A nanobody against an ArsR family transcriptional regulator

The surface this nanobody covers is mostly helical: the end of one helix, the short loop that follows it, and the side of a helical stretch from later in the chain, with strand residues at the rim. It belongs to an ArsR family transcriptional regulator from Gammaproteobacteria.

Target sequence: MDSLTVCKALADDTRLCVLLLLLERGELCVCDLMDVLILSQPKVSRHLAMLRNADLVCSERRGQWMYYRLDPNLPAWVTSMLQAATQGYVARMQELTINSDNGGQPCCQTAC

Starting nanobody: EVQLVESGGGLVQAGGSLRLSCVASGITIENKFMAWYRQPPGNERDWVATIGGEYISYADSVKGRFTVSRDNAKNTLYLQMNSLEPEDTATYYCWDTIRYIWGQGTLVTVSS

Co-folded model of the target and the binder:
């Protein structure tokens, strides 16, 4: 994993929001990301694939739901970059609201 | 080995207050992204609050009533809960959002 690959992955509002949301919440499903970002499933899934190809996120199927999280083995320099990035995105992150009480709505069933 | 131990739960009347604690061992929580989640009886876990360095965020349902903080000298995460409502009844968990490490939970019951 090199700095240019990570920087290229971060150089997009959608992908940066996904990474910072995962840092904030630990794990999210595709349906949560669709709702928060107001994007179609194909668009969210495309960005998630780019992040996974950069080794920044991993996924797990739980029943019919696909959950994403930051790769737990991320190097410290990468996690430090993400933590610092929250300071420059506070206003943007405050705009992003996930309804955590929406536990009755099923997550997306698409495999990534 | 990393462990997170929550405490401070109990029975409280609506309008009351509680302070939850999460003592960490095996990791230093200073500047790490730590979160509080809650699981109402018979429901899924809902995100409550996250603290990481100077970054702090709250779910809309608790904003203005709950305050997350930490004491680095005691390696302890706190959740101050004010103006409690029966809907706040849940088992409360703390966790490390990158390492996917959960505590055992502490039960909060808010009676009307």

Every structure and outcome here is a computational prediction, judged at the interface, and none is measured. Residues are numbered sequentially along each chain, without an antibody numbering scheme.

At the start, the binder's Y55 and S57 hydrogen bond to target E24, while its Y37, T50 and T97 hydrogen bond to the backbone of target R25, E24 and L23, respectively. Binder W47 and W95 cover this helix end and its loop, F33 and I98 lie against target L23 and the neighboring helix, and Y100 reaches the rim. This design is the current lead as we begin.

Trial 1. What happens with Y55K+Y100T, replacing tyrosines in CDR2 and CDR3?

Prediction: The pair is expected to be harmful, so the starting design stays. Y55 hydrogen bonds to target E24 and rests against E24, T86 and M93, whereas lysine only grazes E24 despite its opposite charge. T100 still meets target R69 but loses E27 and the hydrogen bond to R62. The pose shifts, and binder W47 leaves target E24. Lost aromatic surface is a likely cause, though neither substitution is isolated.

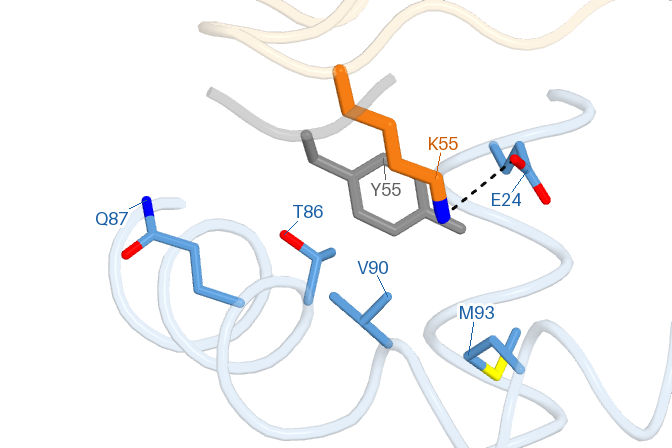
Y55K near target E24, T86 and M93, with the old side chain gray, the new one orange and target residues blue. These views use one predicted model apiece and draw its polar contacts as dashes; the text counts only contacts that most of the models share.

Trial 2. How does the binder fare with S57R+I98L, in CDR2 and CDR3?

Prediction: This combination is predicted to be beneficial and becomes the current lead. Where serine offers a hydrogen bond to target E24, the longer arginine forms a salt bridge, lies against E24 and M93, and hydrogen bonds to the M93 backbone, although it also approaches the positive target R25. L98 keeps contact with target T79 and gives up L23. The added reach at 57 may explain the gain, but the substitutions are judged together.

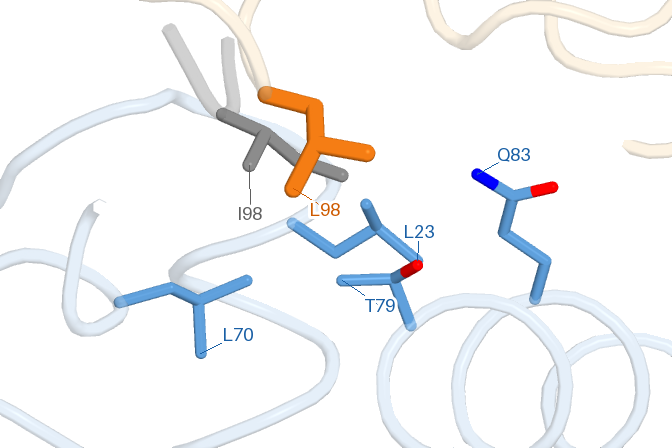
I98L beside target L23, L70, T79 and Q83.

Trial 3. What would you expect from R57N+Y100W, a smaller residue in CDR2 and a larger one in CDR3?

Prediction: Together they are predicted to be helpful, and both are carried forward with L98. N57 gives up the salt bridge but hydrogen bonds to target E24 and the M93 backbone, without placing a positive charge beside R25. W100 lies on target E27 and R69, losing tyrosine's hydrogen bonds to E27 and R62. Elsewhere, binder W47 gains target T97 and binder E44 loses target P106. Relief of repulsion, a broader ring, or both could be responsible.

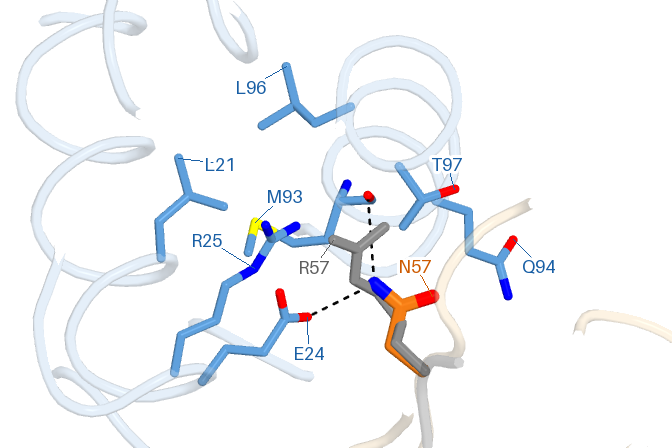
R57N among target E24, R25, M93 and T97.

Trial 4. What about F33Y+Y55L, adding a hydroxyl in CDR1 and removing a ring in CDR2?

Prediction: The change is modelled as strongly deleterious and is dropped. Y33 keeps phenylalanine's contacts with target L23, Q83 and T86 and adds a hydrogen bond to T86. L55 touches target E24 and T86, but loses the hydrogen bond to E24 and the contact with V90 and M93. Binder Y37 also stops resting against target R25. The visible losses point toward position 55, without clearing Y33.

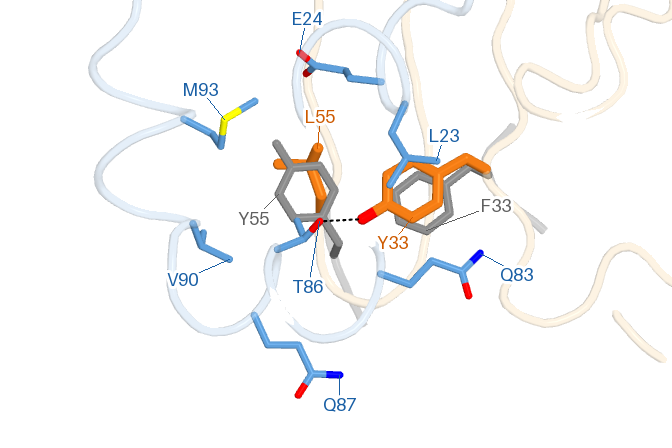
F33Y and Y55L with target L23, E24, Q83, T86, V90 and M93.

Trial 5. What does F33H do on its own?

Prediction: It is predicted to be very harmful. Phenylalanine sits against target L23, Q83 and T86, and with histidine the binder has no reliable placement, so there are no new contacts to inspect. A smaller, more polar ring probably makes a poor partner for the target's leucine. F33 stays.

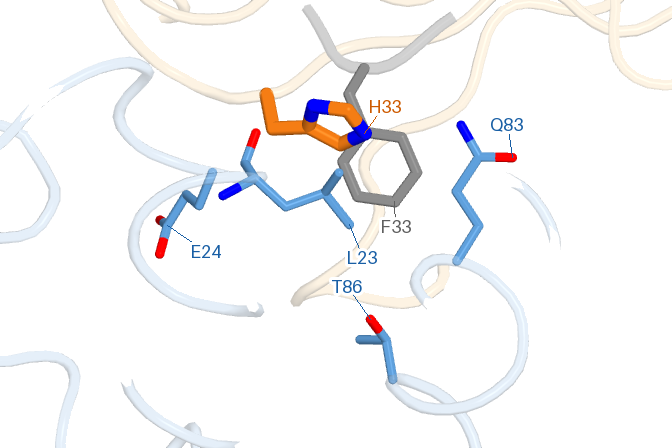
F33H next to target L23, E24, Q83 and T86.

Trial 6. Suppose the substitutions are Y55N+W100R: what follows?

Prediction: A severely deleterious effect is computed, and the current lead is unchanged. Y55 spans target E24, T86, V90 and M93, and W100 covers E27 and R69. With both rings gone, the arrangement of the complex is uncertain. Asparagine is probably too short for that span, and arginine would meet target R62 and R69 as well as the acidic E27. Either could matter.

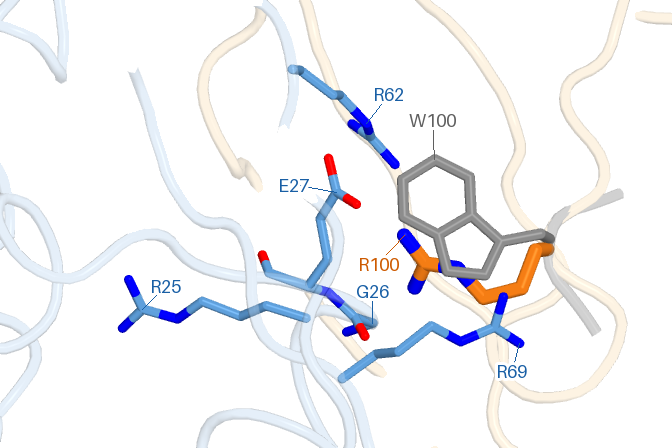
W100R laid onto the earlier design's pose, near target E27, R62 and R69.

Trial 7. Where does F33Y+T50P, in CDR1 and CDR2, take the design?

Prediction: This pair is expected to be highly harmful, and neither substitution is kept. No dependable pose emerges. T50 touches target E24 and hydrogen bonds to its backbone, while proline has no hydroxyl and constrains the binder's own backbone. Since Y33 still sits against target L23, Q83 and T86 in trial 4, proline is the likelier cause, though that is an inference.

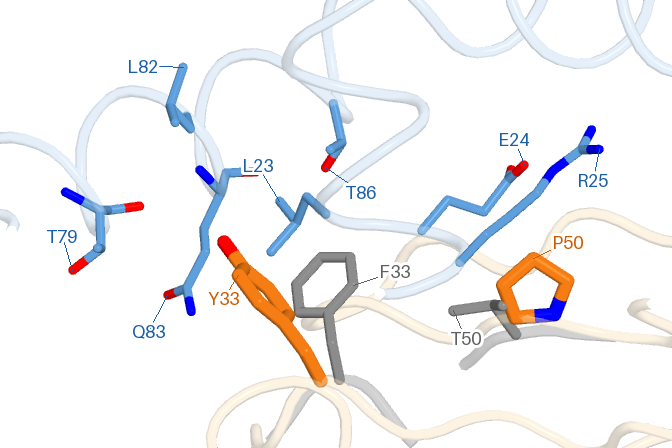
F33Y and T50P placed on the earlier design's pose, with target L23, E24, Q83 and T86.

Trial 8. And W100N alone, in CDR3?

Prediction: Asparagine here is predicted to be strongly deleterious, so tryptophan remains. The indole offers a broad face to target E27 and R69, and without it the binder cannot be placed with confidence. Charged side chains have hydrocarbon stems that a ring can cover, and a small amide presumably covers too little.

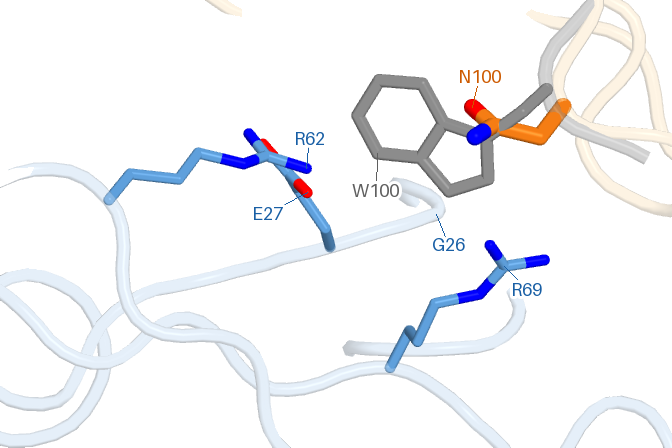
W100N overlaid on the earlier design's pose, beside target G26, E27, R62 and R69.

Trial 9. How is T97R, in the binder's CDR3, received?

Prediction: It is computed to be very harmful and is set aside. In the current lead, binder T97 hydrogen bonds to the backbone of target L23 and nestles against E24 and R25. The arginine variant yields no trustworthy complex. A long, positive side chain may lack room so close to the backbone and to target R25.

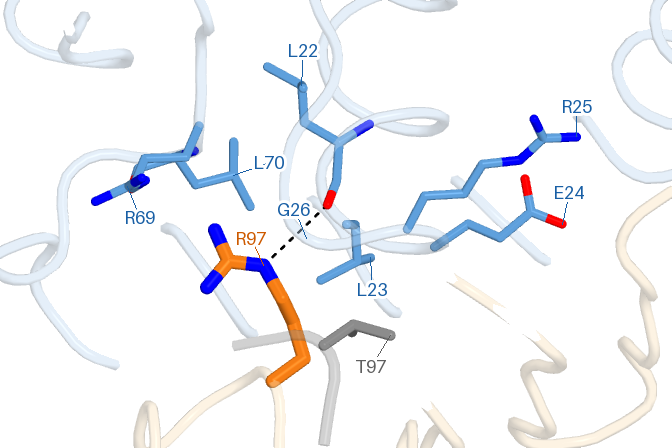
Binder T97R near target L23, E24, R25 and G26.

Trial 10. What comes of T50N, exchanging one polar CDR2 residue for another?

Prediction: The exchange is predicted to be severely deleterious, and T50 is retained. Threonine's hydrogen bond to the backbone of target E24 gives way to an unresolved pose. Asparagine can hydrogen bond too, but with a different reach and shape. Taken with the proline variant, this suggests that the position of the hydroxyl matters.

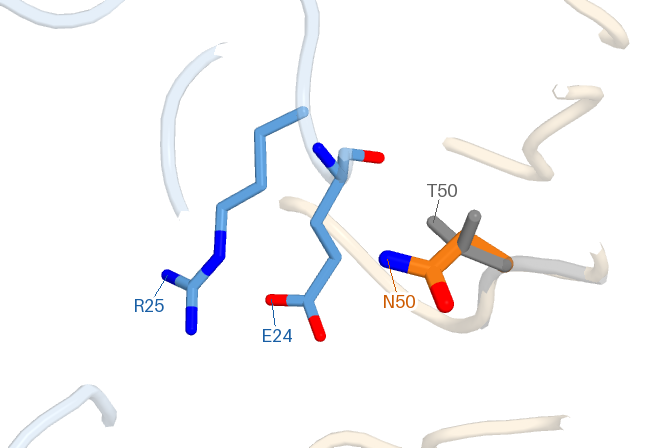
T50N set on the earlier design's pose, by target E24 and R25.

Trial 11. What is your guess for Y55H+T97N, in CDR2 and CDR3?

Prediction: These are modelled as strongly harmful together, leaving the current lead in place. The binder finds no convincing position. Histidine may not stretch from target E24 to V90 and M93 as tyrosine does, and asparagine may miss threonine's bond to the L23 backbone. Their shares of the loss cannot be separated.

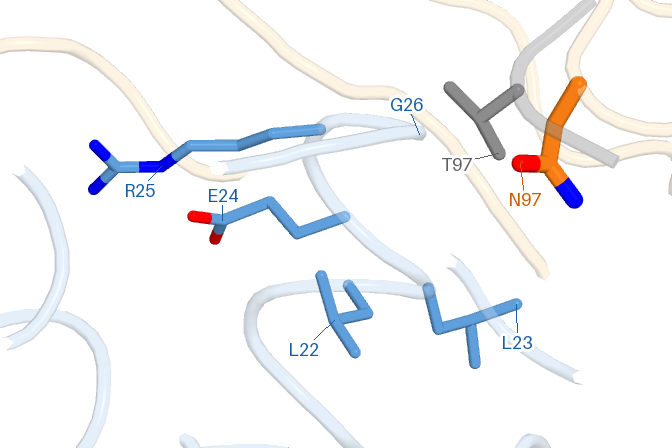
Binder T97N laid onto the earlier design's pose, with target L23, E24, R25 and G26.

Trial 12. What if the binder takes the nonpolar substitution T97L?

Prediction: Leucine is expected to be highly deleterious and is not adopted. It has no hydroxyl to offer the backbone of target L23, and the binding mode becomes uncertain. Because leucine is uncharged, repulsion alone seems an insufficient account of this position. Extra bulk and loss of the hydroxyl fit both leucine and arginine.

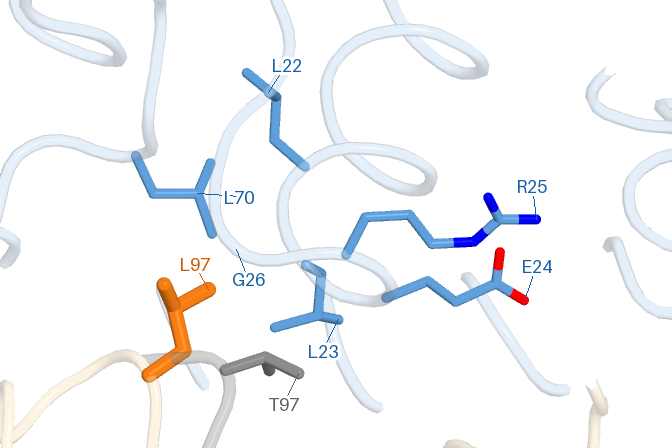
Binder T97L beside target L23, E24, R25 and L70.

Trial 13. How does T50N+T97A, changing both of these threonines, turn out?

Prediction: The double substitution is predicted to be very harmful, so both threonines stay. It removes the hydroxyls that engage the backbone of target E24 and L23, and no credible pose results. T50N is already strongly harmful alone, so we learn little about alanine at 97.

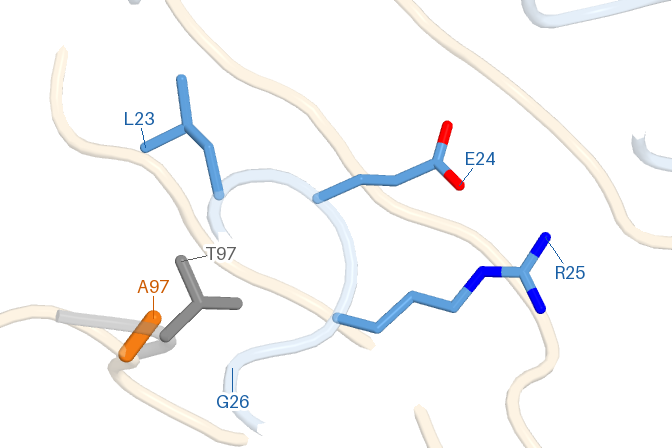
Binder T97A placed on the earlier design's pose, near target L23, E24, R25 and G26.

Trial 14. What does an aromatic ring bring, in the binder's T97F?

Prediction: Its computed effect is strongly deleterious, and it is discarded. Threonine's close fit against target L23, E24 and R25 is replaced by no dependable arrangement. Every replacement tried here lacks its small, branched shape and its hydroxyl, and either feature may be what the site needs.

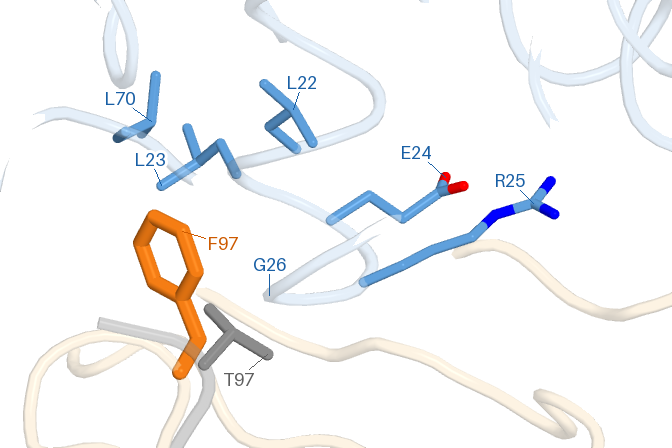
Binder T97F overlaid on the earlier design's pose, among target L23, E24, R25 and L70.

Trial 15. What should we expect of G52D, in CDR2?

Prediction: Aspartate is predicted to be severely harmful, so glycine is kept. G52 only brushes target Q87, yet the variant cannot be positioned reliably. That faint contact does not explain the result. Glycine may permit a backbone shape the loop needs, or there may be no room for a charged side chain.

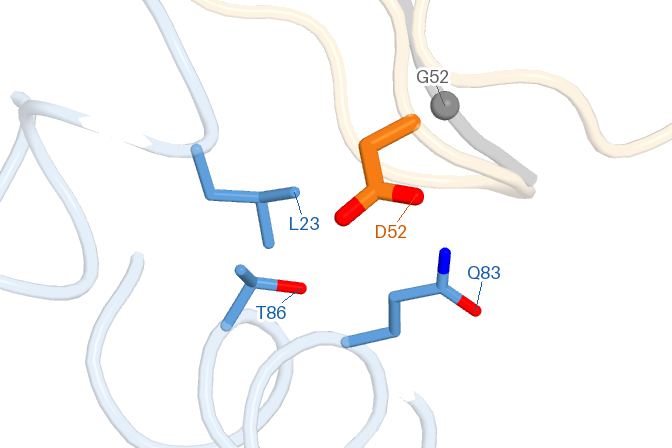
G52D set on the earlier design's pose, with target L23, Q83 and T86.

Trial 16. And E54L, farther along the same loop?

Prediction: This substitution is predicted to be neutral, and the current lead keeps E54. Glutamate and leucine both just skim target Q87. Trading a charge for a hydrocarbon makes little difference, probably because the side chain lies at the margin of the interface.

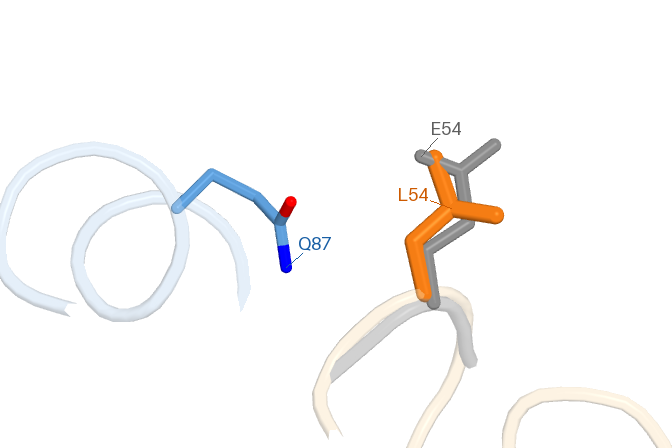
E54L next to target Q87.

Trial 17. What happens with K32N, in CDR1?

Prediction: It is predicted to be beneficial and joins the current lead. Neither lysine nor asparagine touches the target consistently, so direct contacts do not explain the gain. Binder W100 does gain contact with target G26, which may reflect an indirect adjustment of the loops.

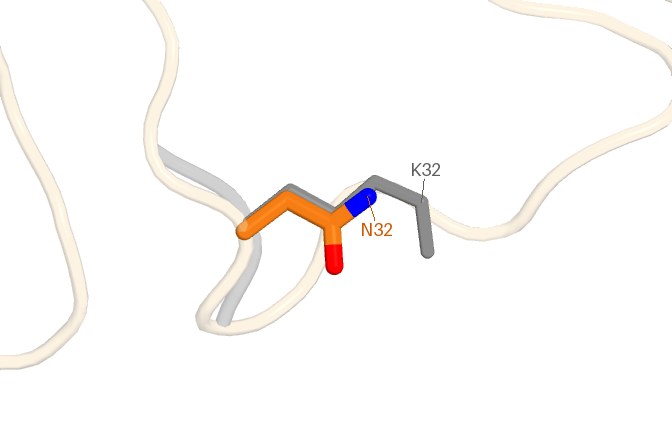
K32N, with no target residue close enough to be drawn.

The best design overall carries K32N+S57N+I98L+Y100W. It is predicted to be far better than the start, and its interface is modelled with confidence.

Final nanobody: EVQLVESGGGLVQAGGSLRLSCVASGITIENNFMAWYRQPPGNERDWVATIGGEYINYADSVKGRFTVSRDNAKNTLYLQMNSLEPEDTATYYCWDTLRWIWGQGTLVTVSS

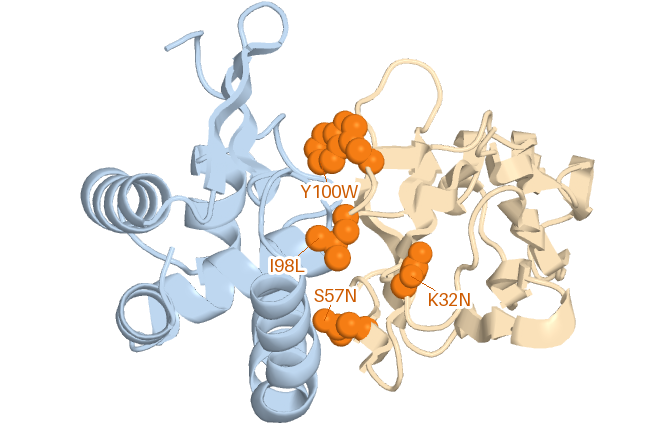
The final complex, with the target pale blue, the binder pale orange and side chains that differ from the start as orange spheres.

So what does this target want from a binder? The predictions favor closely fitted hydrogen bonds around target L23, E24 and R25. That means threonines at binder positions 50 and 97 to meet the backbone, and tyrosine at 55 to bond with E24 while covering the adjacent helix. Around this center they favor aromatic surface: F33 against target L23, Q83 and T86, and a large ring at 100 over target E27 and R69. Binder Y37, W47 and W95 also line the interface, though no trial varies them.

The favored design also has an uncharged asparagine at 57, linking target E24 and the M93 backbone, and leucine at 98. Like W100, each arrives with a partner substitution, and only N32 shows a predicted benefit over the starting residue on its own. Position 54 tolerates either glutamate or leucine. The predictions argue against shrinking the rings at 33, 55 and 100, against bulkier or differently shaped replacements for the two threonines, and against aspartate in place of G52.